# Redesigning a nanobody against RadC

Our target is the DNA repair protein RadC from Sphingomonadales, possibly a single domain of it: MTMLHALRTQLGQTPILSTSEALTNYLFASMAYNAIEHLRVLFLNSTNRLLRDEVMARGTVNQAPLYPREILKRALELGATALIVVHNHPSGDPTPCQADVKATAHLAAAARALDIAVHDHLIVARTGWRSLRAEGLI

Our starting binder is this nanobody: QVQLVESGGGLVQPGGRLRLSCAASGFTFSEGHMQWYRQSPGTERELVAAITYRGLRTDYGDSVKGRFTISRDNAKTTVYLEMNSLKPEDTATYYCSASDAYGEYWGRGTQVTVSS

In silico complex, binder last:
Amino acid sequence: MTMLHALRTQLGQTPILSTSEALTNYLFASMAYNAIEHLRVLFLNSTNRLLRDEVMARGTVNQAPLYPREILKRALELGATALIVVHNHPSGDPTPCQADVKATAHLAAAARALDIAVHDHLIVARTGWRSLRAEGLI
Amino acid sequence: QVQLVESGGGLVQPGGRLRLSCAASGFTFSEGHMQWYRQSPGTERELVAAITYRGLRTDYGDSVKGRFTISRDNAKTTVYLEMNSLKPEDTATYYCSASDAYGEYWGRGTQVTVSS
Repeated sequence: MTMLHALRTQLGQTPILSTSEALTNYLFASMAYNAIEHLRVLFLNSTNRLLRDEVMARGTVNQAPLYPREILKRALELGATALIVVHNHPSGDPTPCQADVKATAHLAAAARALDIAVHDHLIVARTGWRSLRAEGLI
Repeated sequence: QVQLVESGGGLVQPGGRLRLSCAASGFTFSEGHMQWYRQSPGTERELVAAITYRGLRTDYGDSVKGRFTISRDNAKTTVYLEMNSLKPEDTATYYCSASDAYGEYWGRGTQVTVSS
């Protein structure tokens, strides 16, 4: 049983909160050292339990693109009513940039029209992680 | 602190109706998904009904579909459960719950008893 498998199993046992140790340990182990940006979405039901954890996009020159249409299409297919967006910074610096904030706001507005909550956007890097919600950016 | 306070429970005859209310405070109600659960002694707590934070989507347990209706009034920070065609097997403690970006919250419950 690998450490990553054990962390993933533990994650499925409780409701998901974006600042939880279970979630941040899993995300760090799975993404902190990725060589390119991955955009991952945690699709949640109305009680914050995990329905699916999927990589939705992979890096470009600047960052992994955030595609609201594709994310929300998948959310509807899964019956998700809440989302946590996650991406990593290969640079090792988890500091949110303006593009991250703008893209999240755009997703949140589109999700709201469909009665889907965007709970947070987490940025993961080798030096740590940042939460847009905890920083008041969303 | 978050508070969820249920009311409207009581004793009712089979075939009767009740309306449960859950008054909420201490969180941004308009950003929380709301649910009703129930539990009888010796059983696991089961989902009865759920409503999304804007109220556009509802879900129901199979045993209550067509008989129960969940609704919410965001201006009054209150969620409701209309229970029609009540059966003895609906006897349980009914709990209001909420889920938002920060956690899940639970009320203390209200008793519903369906008997002749």

The site combines the target's loop from N45 to N48, the region around T81, and the stretch from R112 to H119, with R133 nearby. The binder's CDR1 meets target S46 and T81, CDR2 gathers around D115, and CDR3 reaches N48, H119 and R133. Numbering runs sequentially along each chain, without an antibody scheme.

Every structure and binding effect here is a computational prediction, and none is an experimental measurement. Each trial is compared with the parent sequence, the best design up to that point.

## Trial 1: Y to W at position 53

We begin in CDR2 with Y to W at position 53, which the calculation strongly disfavors. The tyrosine rests against target R112, D115, I116 and A117 and hydrogen-bonds to the I116 backbone. Tryptophan yields no reliable model of the complex, perhaps because its double ring is too bulky here.

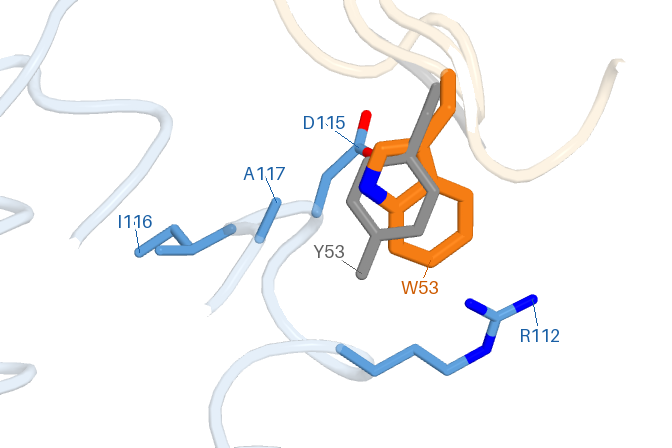
Y to W at binder position 53 near target R112, D115, I116 and A117, with the old side chain gray, the new one orange and target residues blue. The close-ups each come from a single predicted structure, whose polar contacts are dashed; the text goes by what most predictions agree on, which may be fewer bonds.

## Trial 2: Y to F at position 102

In CDR3, Y to F at position 102 is disfavored by the calculation. Both rings lie against target R133, so the contacts do not tell us why removing the hydroxyl matters.

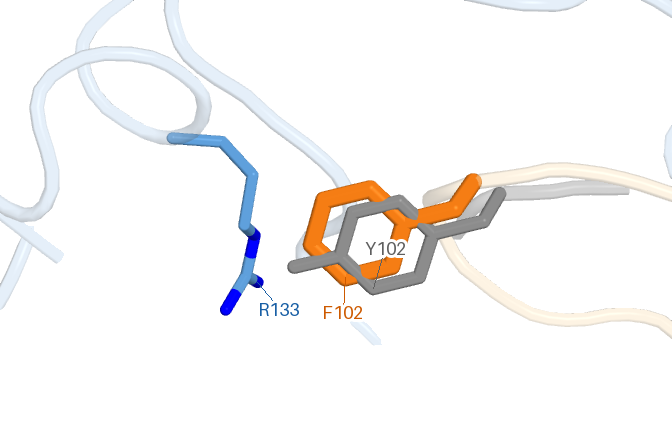
Y to F at binder position 102, beside target R133.

## Trial 3: H to Q at position 33, S to D at position 99

Now we pair H to Q at position 33 with S to D at position 99, and the calculation strongly disfavors the result. In the parent sequence, H33 touches target S46 and hydrogen-bonds to the T81 backbone, while binder S99 touches target T47. The variant cannot be placed reliably, and this trial cannot separate the changes.

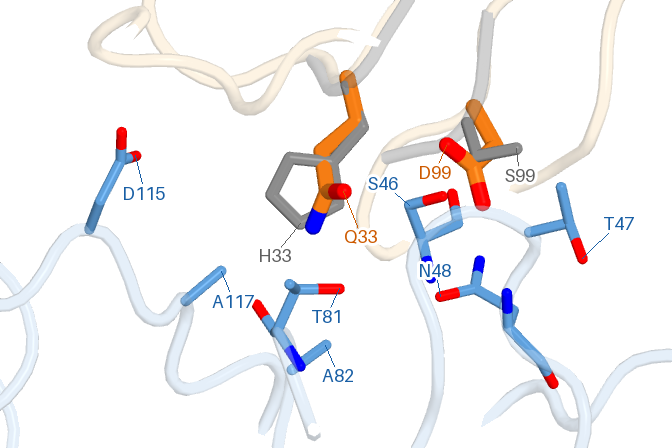
H to Q at position 33 and S to D at position 99, laid onto the parent's pose near target S46, T47, N48 and T81.

## Trial 4: R to M at position 54

The calculation disfavors R to M at position 54, in CDR2. Methionine still lies against target R112 and D115, and its backbone still bonds to D115. What disappears is the arginine's hydrogen bond to the R112 backbone, which seems worth more than relief from having like charges close together.

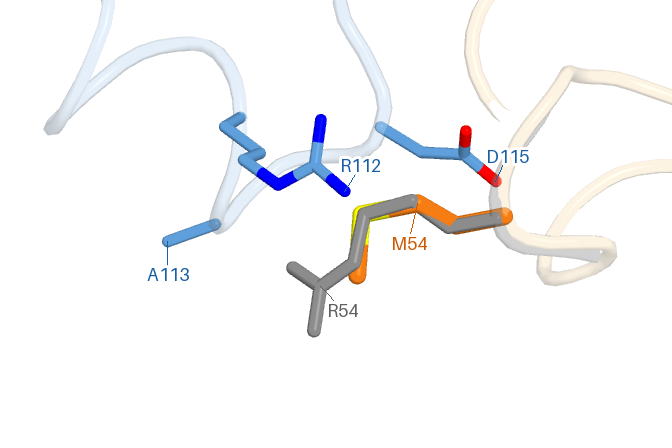
R to M at binder position 54, with target R112, A113 and D115.

## Trial 5: R to D at position 54

Reversing the charge, with R to D at position 54, is strongly disfavored. No dependable pose emerges. You might expect attraction to target R112, but aspartate cannot donate arginine's hydrogen bond, and it may be repelled by target D115.

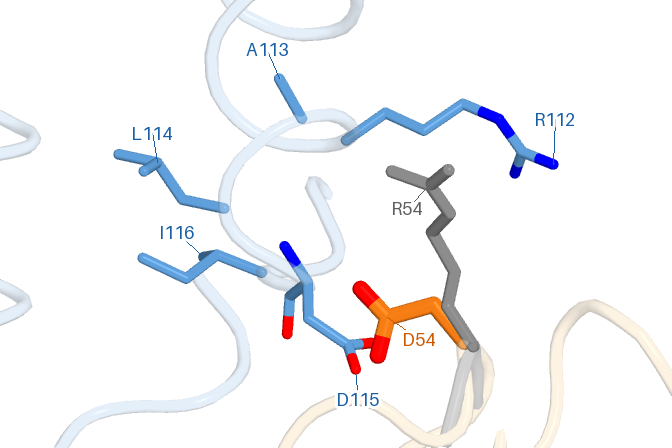
R to D at position 54, laid onto the parent's pose beside target R112 through I116.

## Trial 6: A to S at position 101, Y to F at position 102

Together, A to S at position 101 and Y to F at position 102 are heavily disfavored. Residue 101 still touches target H119 and R133, and residue 102 still touches R133. Since F102 alone costs less, serine probably adds to the penalty, though the contacts offer no explanation.

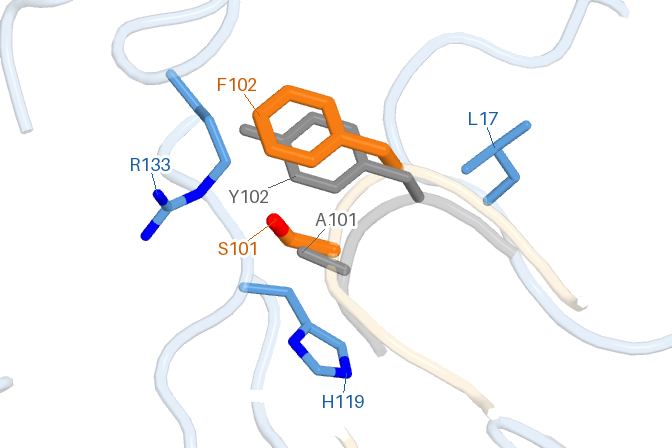
A to S at position 101 and Y to F at position 102, with target L17, H119 and R133.

## Trial 7: H to Q at position 33, D to L at position 100

The calculation favors H to Q at position 33 combined with D to L at position 100. Glutamine keeps the contact with target S46 and hydrogen-bonds to T81 and the N45 backbone, as suits a flexible amide among polar groups. Leucine removes a charge while preserving the backbone bond to target N48. Binder Y53 also shifts, bonding to target D115 and H119.

We cannot divide the credit, and both changes enter the parent sequence.

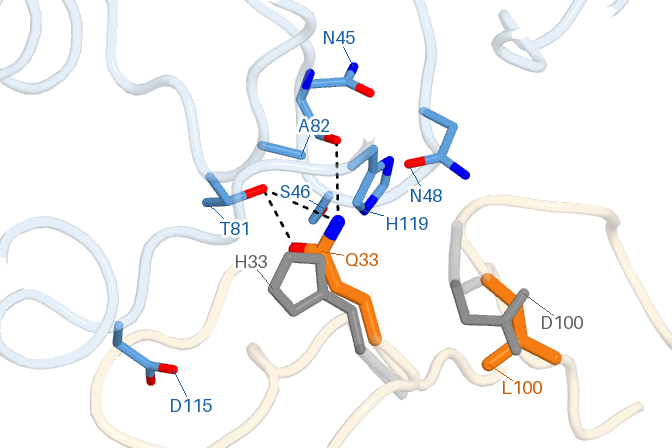
H to Q at position 33 and D to L at position 100, with target N45, S46, N48 and T81.

## Trial 8: Y to V at position 53, S to D at position 99

Next come Y to V at position 53 and S to D at position 99, a pair the calculation strongly disfavors. Valine touches target D115 but gives up tyrosine's contacts with A117 and H119. Aspartate moves from target T47 to hydrogen-bond with N48, and binder Q35 loses touch with T47. New hydrogen bonds evidently do not guarantee a better prediction.

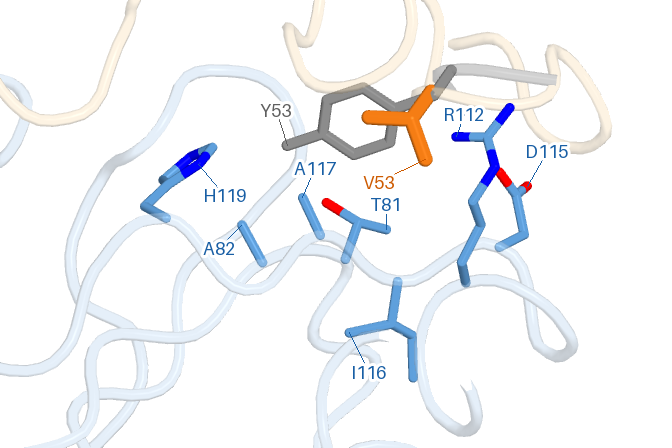
Y to V at binder position 53, with target D115, A117 and H119.

## Trial 9: S to D at positions 30 and 99

With S to D at both position 30 and position 99, the design is strongly disfavored. Binder S30 has no stable target contact in the parent sequence, S99 touches target T47, and the variant has no trustworthy pose. D99 keeps appearing in disfavored designs, suggesting that a negative charge sits poorly against this loop.

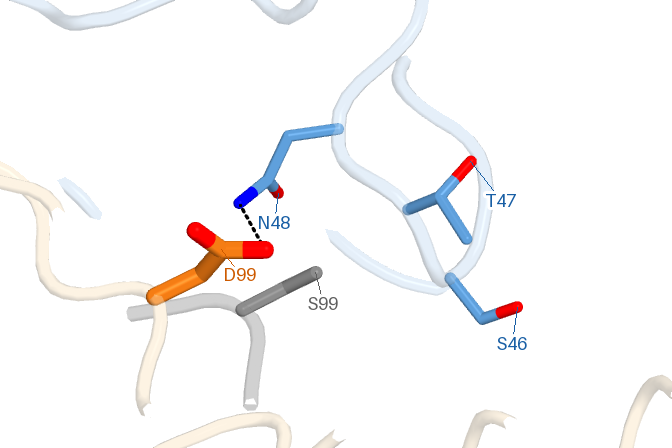
S to D at binder position 99, with target S46, T47 and N48.

## Trial 10: R to V at position 54, E to V at position 104

The calculation heavily disfavors R to V at position 54 with E to V at position 104. V54 retains contact with target D115 but cannot supply the side-chain bond to the R112 backbone. V104 trades a salt bridge with target R49 for contact with P15. Either loss could matter.

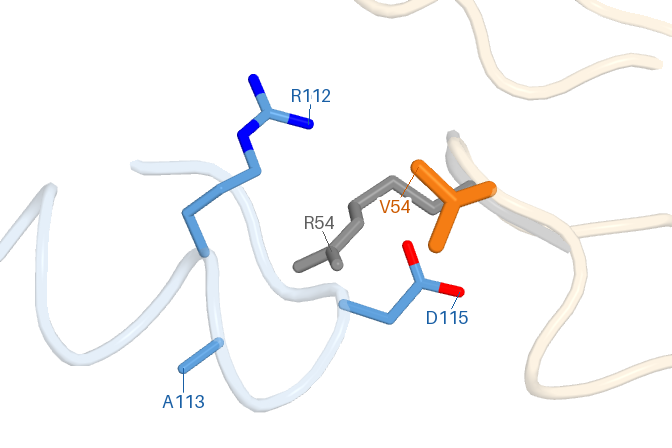
R to V at binder position 54, with target R112, A113 and D115.

## Trial 11: Y to V at position 53

On its own, Y to V at position 53 is favored by the calculation. Valine gives up the bonds to target D115 and H119 and rests against A117, a compact nonpolar match. The smaller residue may let CDR1 settle: binder S30 now bonds through its backbone to target R112, and binder E31 forms a salt bridge with target R133.

V53 joins the parent sequence. This also points to D99 as the liability in trial 8.

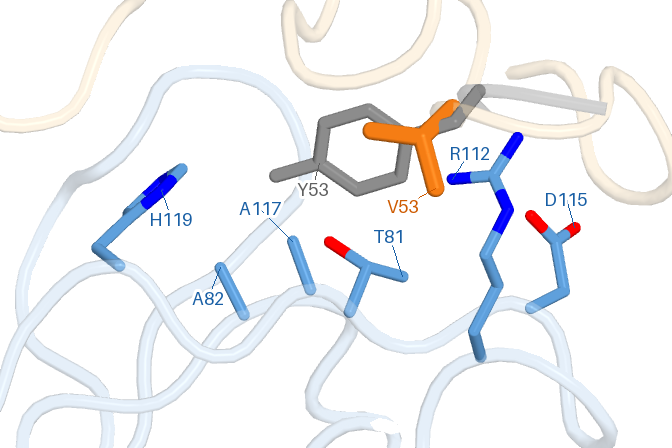
Y to V at binder position 53, with target R112, D115, A117 and H119.

## Trial 12: E to Y at position 31, V to A at position 53

Combining E to Y at position 31 with V to A at position 53 is strongly disfavored. Tyrosine lies against target R112, and glutamate's salt bridge to R133 is gone. Alanine loses target A117 and only grazes D115. It may be too small, but the lost charge pair could equally be responsible.

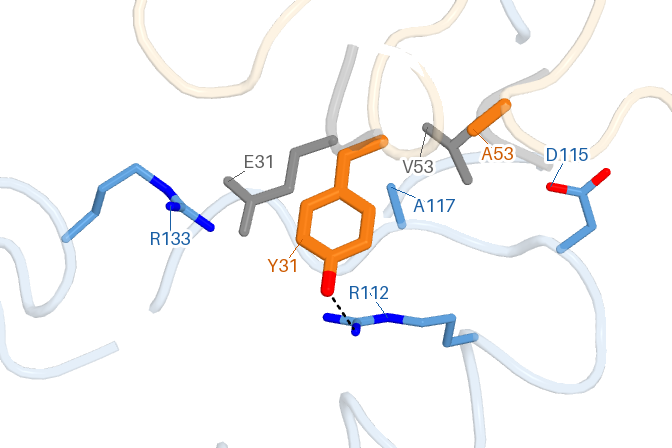
E to Y at position 31 and V to A at position 53, with target R112, D115, A117 and R133.

## Trial 13: R to Y at position 54, L to Y at position 100

Here we have R to Y at position 54 and L to Y at position 100, which the calculation disfavors. Y54 still lies against target R112 and D115, but lacks the bonds that arginine now makes to the R112 and A113 backbones. Y100 loses the bond to target N48 and only brushes H119 and R133. The rings seem a poor exchange for those hydrogen bonds.

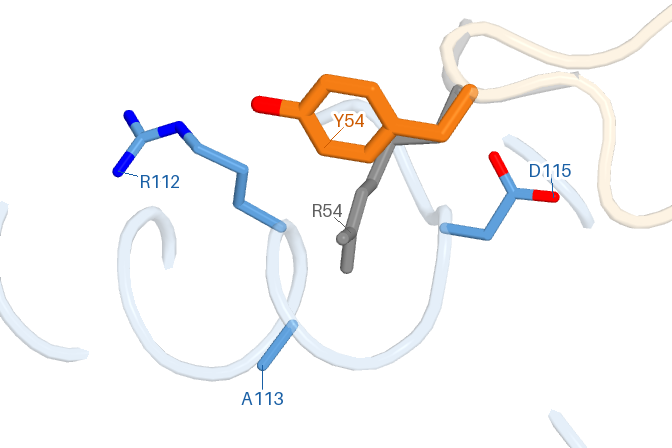
R to Y at binder position 54, with target R112, A113 and D115.

## Trial 14: L to P at position 100, Y to K at position 102

L to P at position 100, alongside Y to K at position 102, is heavily disfavored. In the parent sequence, L100 bonds through its backbone to target N48, and Y102 lightly touches target L17 and R133. The variant gives no convincing complex. Proline restricts the backbone and lacks an amide hydrogen, while lysine may repel R133.

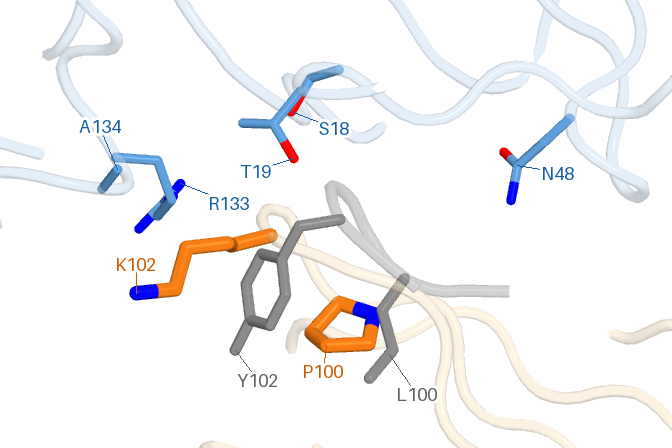
L to P at position 100 and Y to K at position 102, with target S18, N48 and R133.

## Trial 15: S to R at position 30

The calculation is essentially indifferent to S to R at position 30. The backbone bond to target R112 remains, and the longer side chain adds contact with it, perhaps offset by repulsion between the positive charges. The parent sequence keeps serine.

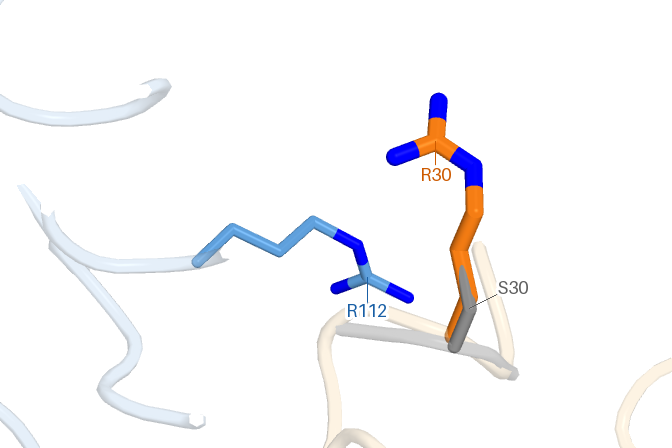
S to R at binder position 30, beside target R112.

## Trial 16: V to H at position 53

V to H at position 53 is disfavored. Histidine keeps contact with target A117 and adds a backbone bond to D115, but binder E31 loses its salt bridge to target R133. As with tyrosine, a ring here appears to hinder CDR1's fit.

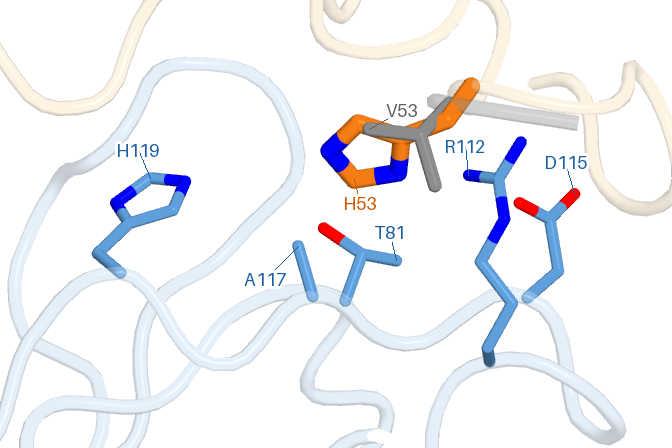
V to H at binder position 53, with target R112, D115, A117 and H119.

## Trial 17: S to D at position 30, G to A at position 103

S to D at position 30 with G to A at position 103 is favored by the calculation. Aspartate keeps the backbone bond to target R112 and adds close contact and a salt bridge. Alanine, like glycine, only skims target L17, though it may stiffen CDR3. The charge pairing is an appealing explanation, but neither change is tested alone. Both enter the parent sequence.

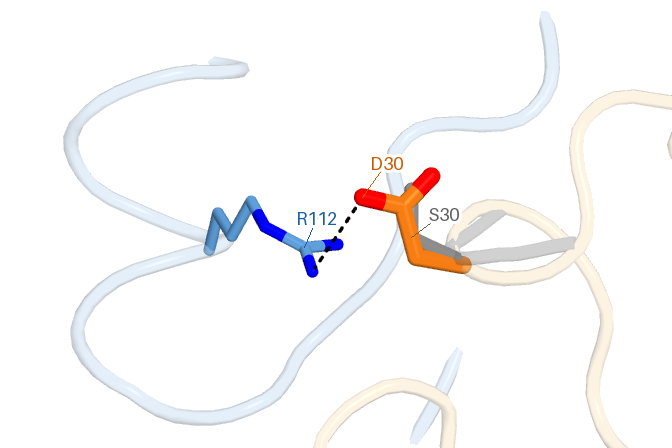
S to D at binder position 30, beside target R112.

## Trial 18: E to L at position 31, L to N at position 100

The calculation disfavors E to L at position 31 paired with L to N at position 100. Leucine cannot form the salt bridge to target R133 and makes only glancing contacts. Asparagine loses the bond to target N48 and finds no lasting partner. Both losses may contribute.

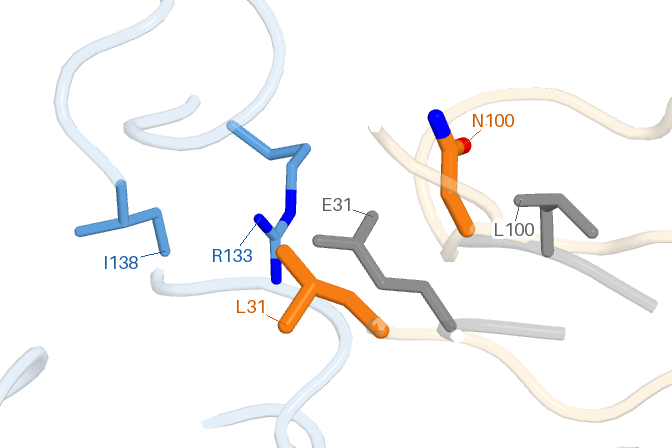
E to L at position 31 and L to N at position 100, with target R133 and I138.

## What this target wants from a binder

The best design comes from trial 17 and carries D30, Q33, V53, L100 and A103. The calculation strongly favors it over the start and models its interface with confidence.

Its sequence is: QVQLVESGGGLVQPGGRLRLSCAASGFTFDEGQMQWYRQSPGTERELVAAITVRGLRTDYGDSVKGRFTISRDNAKTTVYLEMNSLKPEDTATYYCSASLAYAEYWGRGTQVTVSS

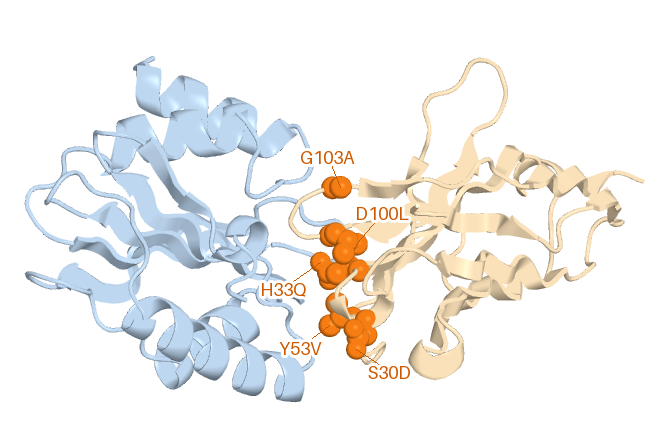
The final complex, with the target pale blue, the binder pale orange and side chains that differ from the start as orange spheres.

In CDR1, the predictions favor acidic residues at positions 30 and 31, facing target R112 and R133, and glutamine at position 33 to hydrogen-bond with target N45, N48 and T81. Each of these preferences rests partly on paired changes.

In CDR2, they favor a compact nonpolar residue at position 53 against target A117, and arginine at position 54 to reach the target's R112 and A113 backbones. Binder T52, R54 and L56 hydrogen-bond to target D115, although positions 52 and 56 are never varied.

In CDR3, the favored design has serine at position 99 and leucine at position 100 meeting target N48, alanine at position 101 against target S18, H119 and R133, and tyrosine at position 102 against R133.

The predictions argue against rings at binder position 53, replacing R54, aspartate at position 99 and phenylalanine at position 102. Charge appears to help where it meets an opposite partner without displacing a useful hydrogen bond.